# Mutations in a nanobody designed against ribosomal protein mL53

The starting design is a 114-residue nanobody modelled against large ribosomal subunit protein mL53 from Taphrinales, possibly a single domain of it.

Target: MLLTKYLSAVSASFSPFARSSKSARLFLTLLVKETARQANPTKITTQLLPLQRFIQGSPPVASGLLKVTYKDGKVMELDCSGKPINSVVEMVNTHSKTLQLKEQTS

Starting nanobody: QVQLVESGGGLVQAGGSLRLSCAASGSISGVAMLGWYRQAPGKQRELVAAILVTGETEYADSVKGRFTLSRDNAKNTVYLQMNSLKPEDTAVYYCNVETLRDYWGQGTQVTVSS

Numbering is sequential along each chain, rather than by an antibody scheme. CDR1 and CDR3 meet a target helix bearing Lys22, Arg25 and Leu26. CDR2 reaches further along that helix and onto target strand residues Phe14, Thr46 and Leu48, while the framework rests on the target's Pro16–Phe17 loop.

All structures, and all gains, losses and neutral effects, are computed rather than measured. Each candidate is compared with the parent, the best design up to that point.

## Ala54, Asp56 and Phe98

With alanine in place of Thr54, aspartate in place of Glu56 and phenylalanine in place of Glu98, predicted binding is much looser. No reliable pose emerges. In the parent, Thr54 grazes target Thr46, Glu56 hydrogen-bonds to it, and Glu98 forms a salt bridge with target Arg25. Phenylalanine cannot supply that charge, and the shorter aspartate may fall short.

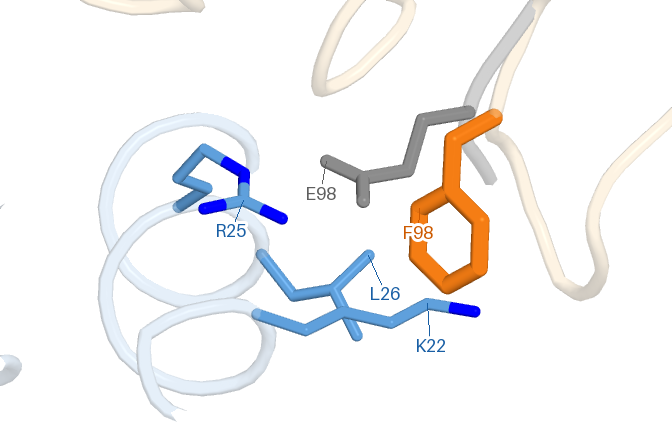
Phenylalanine in place of Glu98, overlaid on the parent's pose near target Lys22, Arg25 and Leu26, with the old side chain gray, the new orange and the target blue. Throughout, dashed lines are the polar contacts of just the one model drawn; a bond that most other predictions lack is treated as absent in the text.

## Phe33, Arg53 and Asp100

Phenylalanine in place of Met33, arginine in place of Val53 and aspartate in place of Leu100 make the predicted interaction far weaker. The placement becomes uncertain. Met33 normally lies against target Pro16 and Arg25, and Val53 against target Leu28, Thr29 and Val32. That largely nonpolar helical patch may suit arginine poorly.

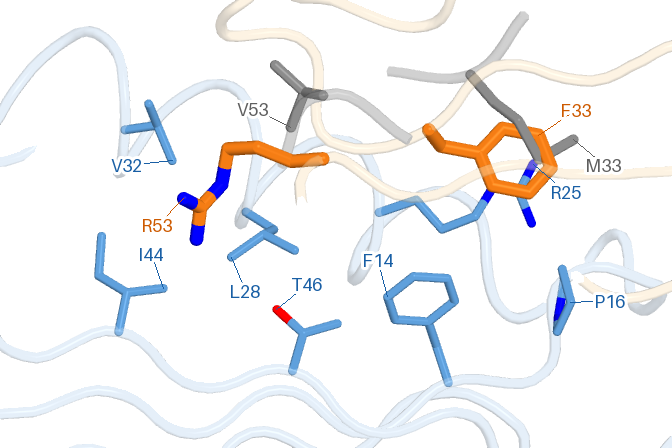
Phe33 and Arg53 with target Pro16, Arg25, Leu28 and Val32.

## Phe52, Ile57 and Thr100

Phenylalanine in place of Leu52, isoleucine in place of Thr57 and threonine in place of Leu100 are computed to be unfavorable for binding. Phe52 retains target Phe14 and Leu48 and adds Pro16 and Arg25. Position 57 still has no lasting contact, and position 100 keeps its backbone hydrogen bond to target Lys22. However, Ala32, Met33 and Glu58 lose packing on target Leu26, Arg25 and Pro16, respectively, so the ring may displace its neighbors.

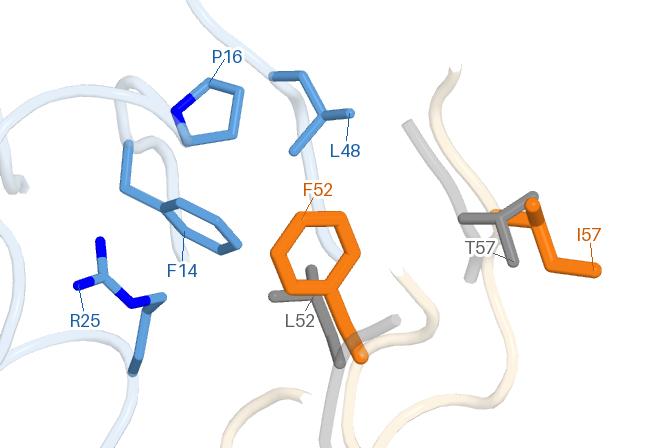
Phe52 and Ile57 with target Phe14, Pro16, Arg25 and Leu48.

## Thr53, Met58 and Tyr98

With threonine in place of Val53, methionine in place of Glu58 and tyrosine in place of Glu98, the modelled nanobody appears to bind much less tightly. It has no dependable pose. Threonine adds polarity at the helical patch, methionine alters the contact with target Pro16, and tyrosine removes the charge paired with target Arg25. Their effects cannot be separated.

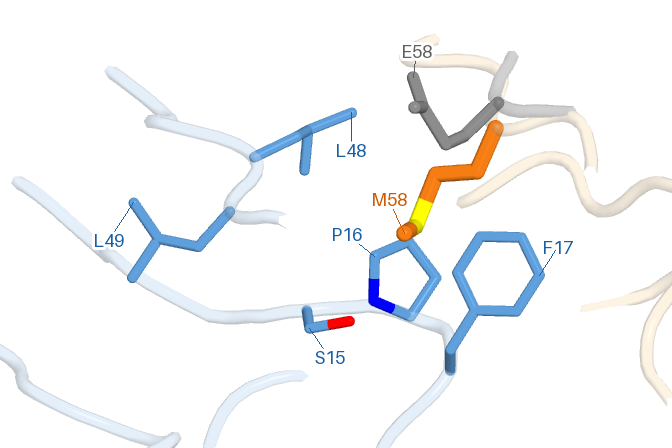
Met58 overlaid on the parent's pose near target Pro16, Phe17 and Leu48.

## Val32, Ser50 and Ser102

The candidate with valine in place of Ala32, serine in place of Ala50 and serine in place of Asp102 is predicted to bind far more loosely. Its position is unresolved. Ala32 sits against target Arg25 and Leu26, where valine may be crowded, while Ala50 makes no regular contact. Serine cannot reproduce Asp102's salt bridge with target Lys22.

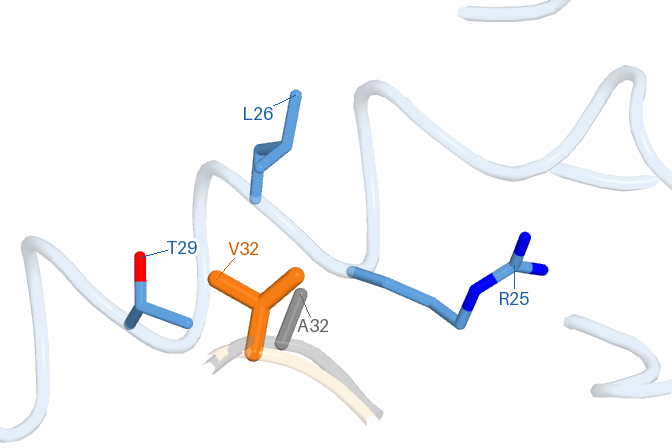
Val32 overlaid on the parent's pose near target Arg25, Leu26 and Thr29.

## Gly33, Asp98 and Tyr102

Relative to the parent, glycine in place of Met33, aspartate in place of Glu98 and tyrosine in place of Asp102 greatly weaken the computed interaction. No clear pose results. Glycine removes a packing side chain, and CDR3 has one salt-bridging acid shortened and the other removed, plausibly loosening its hold on target Arg25 and Lys22.

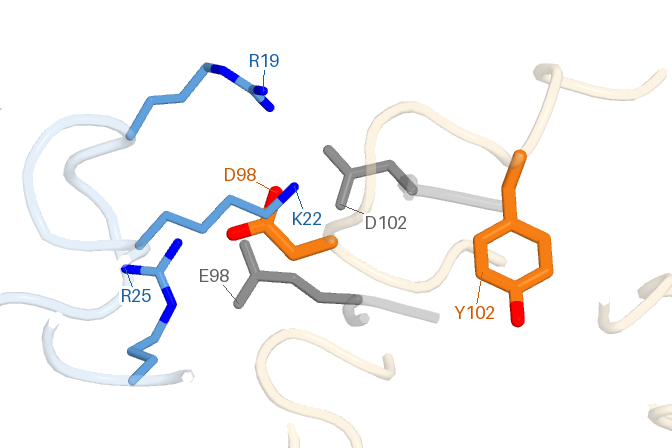
Asp98 and Tyr102 overlaid on the parent's pose near target Arg19, Lys22 and Arg25.

## Asp32, Ser99 and Gly101

The predicted effect of aspartate in place of Ala32, serine in place of Thr99 and glycine in place of Arg101 is strongly unfavorable. The complex is poorly defined. In the parent, Thr99's backbone bonds to target Lys22, which Arg101 only brushes. Aspartate may fit badly beside target Leu26, and glycine may make CDR3 too flexible.

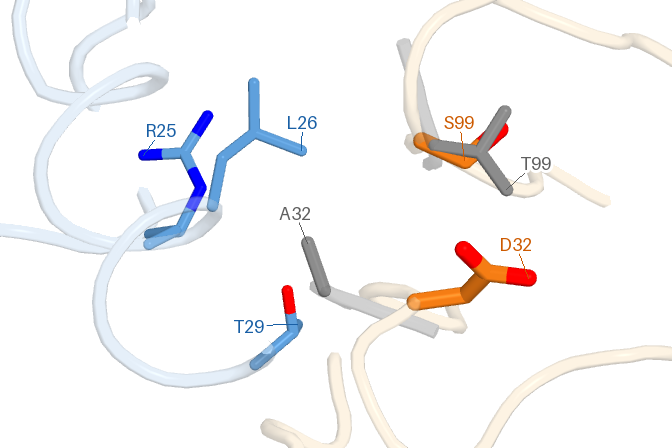
Asp32 and Ser99 overlaid on the parent's pose near target Arg25, Leu26 and Thr29.

## Leu54, Asp59 and Ser102

With leucine in place of Thr54, aspartate in place of Tyr59 and serine in place of Asp102, binding appears much weaker in the model. The pose is unreliable. Thr54 and Tyr59 only skim target Thr46 and Phe17, so the clearest sacrifice is again the salt bridge to target Lys22.

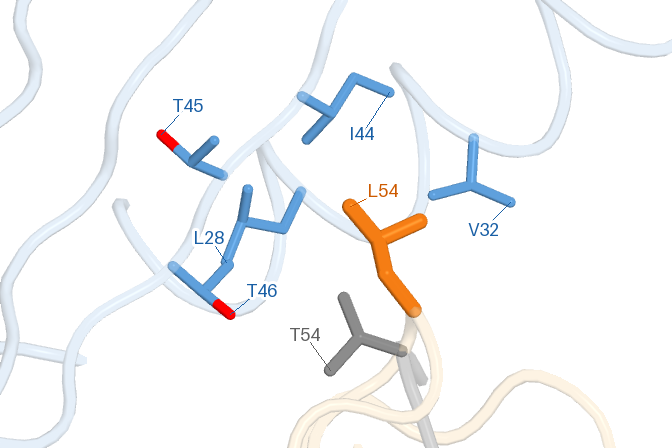
Leu54 with target Leu28, Val32, Ile44 and Thr46.

## Ala53, Gln58 and Glu102

Alanine in place of Val53, glutamine in place of Glu58 and glutamate in place of Asp102 give far looser predicted binding. No placement is trustworthy. Alanine offers less surface to target Leu28, Thr29 and Val32. The other mutations are conservative, although a longer acid might pair differently with target Lys22.

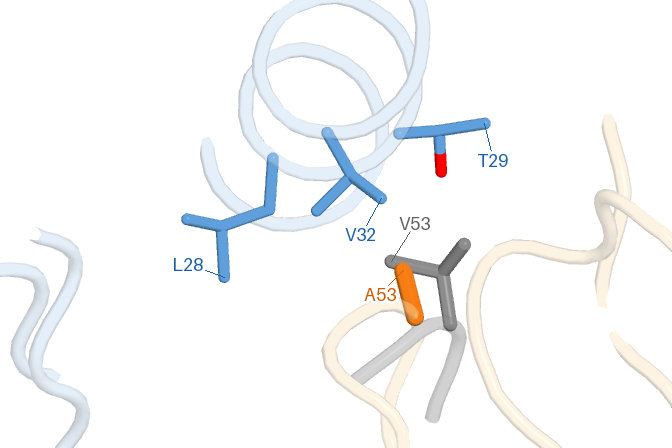
Ala53 with target Leu28, Thr29 and Val32.

## Tyr30, Arg33 and Pro58

Tyrosine in place of Gly30, arginine in place of Met33 and proline in place of Glu58 make the predicted interaction stronger. Whereas Gly30 grazes target Thr29, Tyr30 lies against target Val32 and Lys33. Arg33 hydrogen-bonds to the backbone of target Pro16, despite the like charge of target Arg25 nearby. Pro58 keeps the contact with target Pro16 and adds Leu48, a nonpolar setting that plausibly suits its ring. Ala60 loses contact with target Phe17. All three mutations enter the new parent, their individual shares unknown.

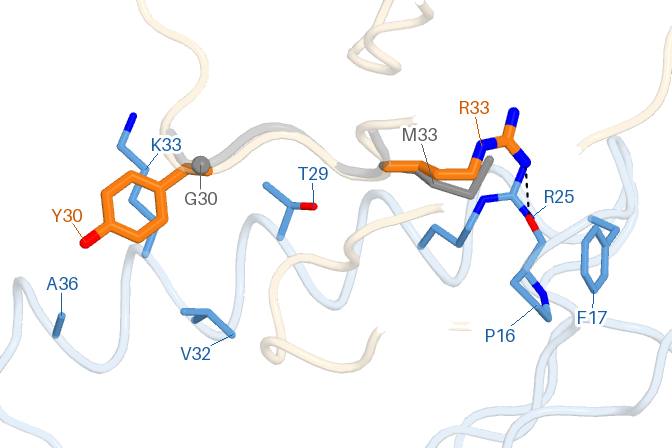
Arg33 and Tyr30 with target Pro16, Arg25, Val32 and Lys33.

## Glu52, Asn100 and Ser101

Glutamate in place of Leu52, asparagine in place of Leu100 and serine in place of Arg101 are computed to be very unfavorable. The pose is undetermined. Glutamate brings charge to leucine's site against target Phe14 and Leu48, and the other mutations alter CDR3 beside target Lys22. The parent's contacts do not single out a cause.

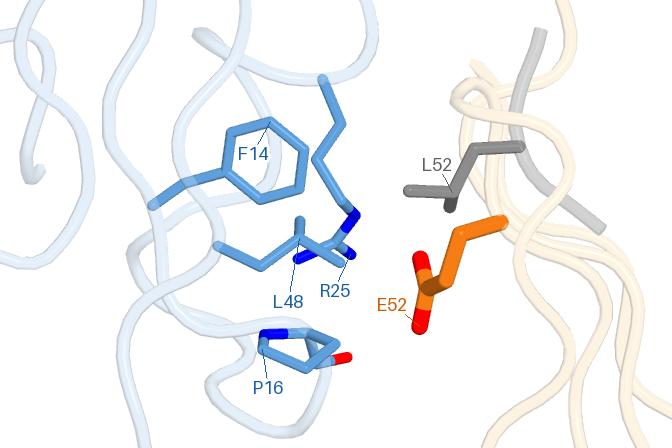
Glu52 with target Phe14, Pro16, Arg25 and Leu48.

## Asp99

With aspartate in place of Thr99, the modelled nanobody appears to bind about as tightly. The backbone hydrogen bond to target Lys22 gives way to glancing contact with target Lys22 and Leu26. That bond may be dispensable, or the added charge may compensate. Thr99 is retained.

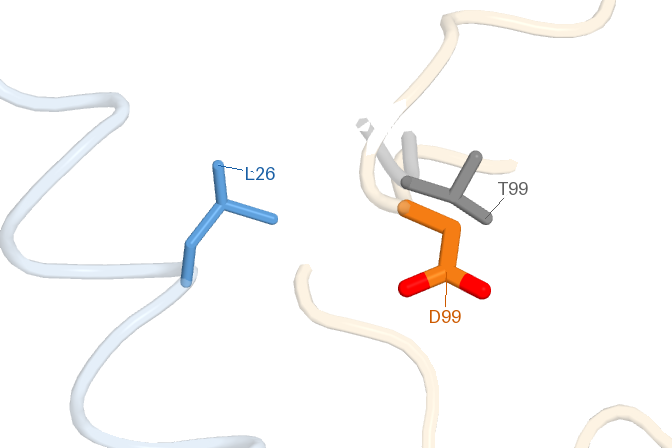
Asp99 beside target Leu26.

## Lys33

With lysine in place of Arg33, predicted binding is much looser. No reliable pose remains, although the charge is unchanged. Arginine's longer reach and broad hydrogen-bonding group probably secure the backbone of target Pro16, whereas lysine may keep the repulsion from target Arg25 without that compensation.

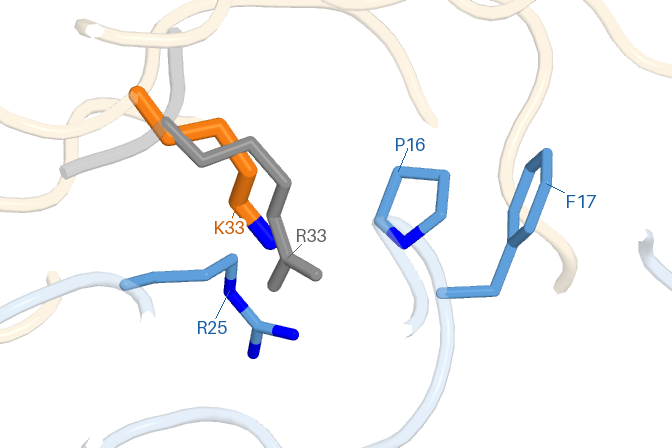
Lys33 overlaid on the parent's pose near target Pro16, Phe17 and Arg25.

## Glu100

Relative to the parent, glutamate in place of Leu100 strengthens the computed interaction. The backbone hydrogen bond to target Lys22 persists, and packing against target Leu26 appears. Glutamate may combine useful reach with a charge suited to this basic helix, though no new salt bridge is seen. Glu100 is carried forward.

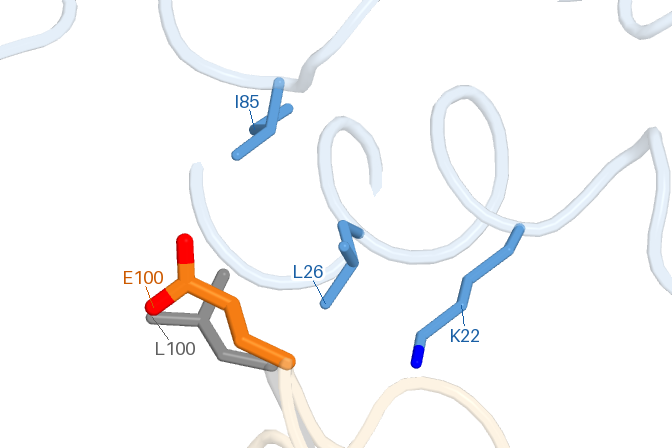
Glu100 with target Lys22, Leu26 and Ile85.

## Asp30, Glu52 and Ser101

The predicted effect of aspartate in place of Tyr30, glutamate in place of Leu52 and serine in place of Arg101 is favorable. Asp30 and Ser101 have no lasting target contacts, and Glu52 keeps target Phe14 but loses Pro16 and Leu48. Val31 now meets target Thr29, Val32 and Lys33, while Ala32 leaves target Arg25 and Leu26 and Val53 leaves target Val32.

These contacts do not readily explain the gain, though added negative charge may complement the basic surface. Glu52 and Ser101 fared very poorly alongside Asn100, so context evidently matters. All three mutations join the parent.

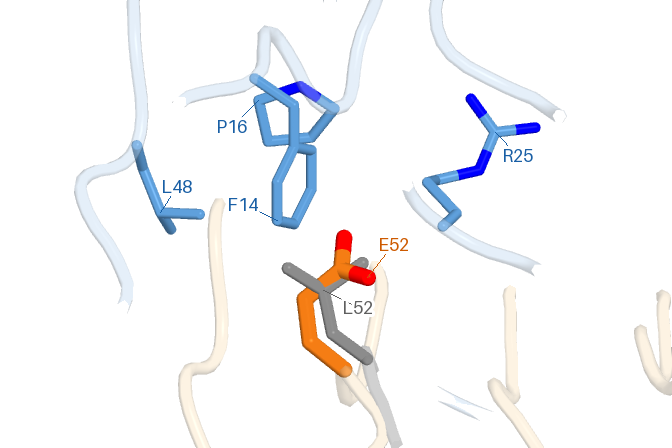
Glu52 with target Phe14, Pro16, Arg25 and Leu48.

## Gln54

With glutamine in place of Thr54, predicted binding is about as tight. Position 54 shifts its packing from target Thr46 to Leu28, and Val53 regains target Val32. Glu56 trades its hydrogen bond to target Thr46 for simple packing. These changes may cancel, and Thr54 stays.

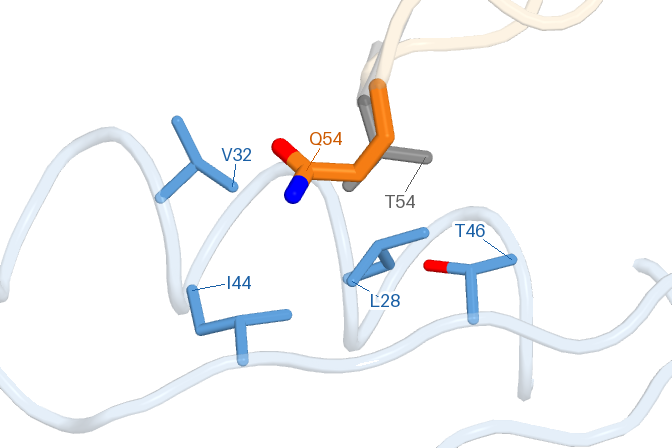
Gln54 with target Leu28, Val32, Ile44 and Thr46.

## The final design and the target's preferences

The best design carries Asp30, Arg33, Glu52, Pro58, Glu100 and Ser101. Its interface is confidently modelled, and it is predicted to bind far better than the starting nanobody.

Final nanobody: QVQLVESGGGLVQAGGSLRLSCAASGSISDVARLGWYRQAPGKQRELVAAIEVTGETPYADSVKGRFTLSRDNAKNTVYLQMNSLKPEDTAVYYCNVETESDYWGQGTQVTVSS

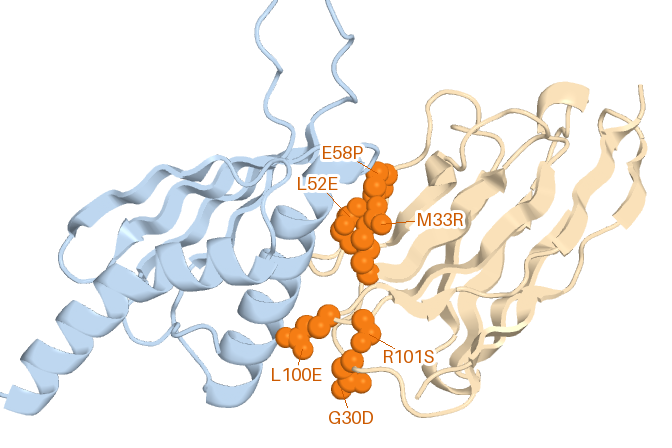
The final complex, with the target pale blue, the nanobody pale orange and side chains differing from the start as orange spheres.

The predictions favor an acidic CDR3, with Glu98 paired to target Arg25 and Asp102 to target Lys22. Glutamate also beats leucine at position 100, although its contacts are not prominent in the final model. At the target's Pro16–Phe17 loop, the predictions favor Arg33 as a hydrogen-bond donor, flanked by nonpolar Leu47 and Pro58. Compact hydrophobic Val31 and Val53 cover the target helix from Leu28 to Lys33. On the target strands, Glu52 meets Phe14, while Thr54 packs against Thr46 and Glu56 hydrogen-bonds to it. Framework Arg45 adds a backbone hydrogen bond to target Arg19.

The clearest mutation to avoid is lysine in place of Arg33. Replacing Ala32, Val53, Glu98 or Asp102 also looks risky: every such candidate is predicted to bind far worse, though always with other mutations present.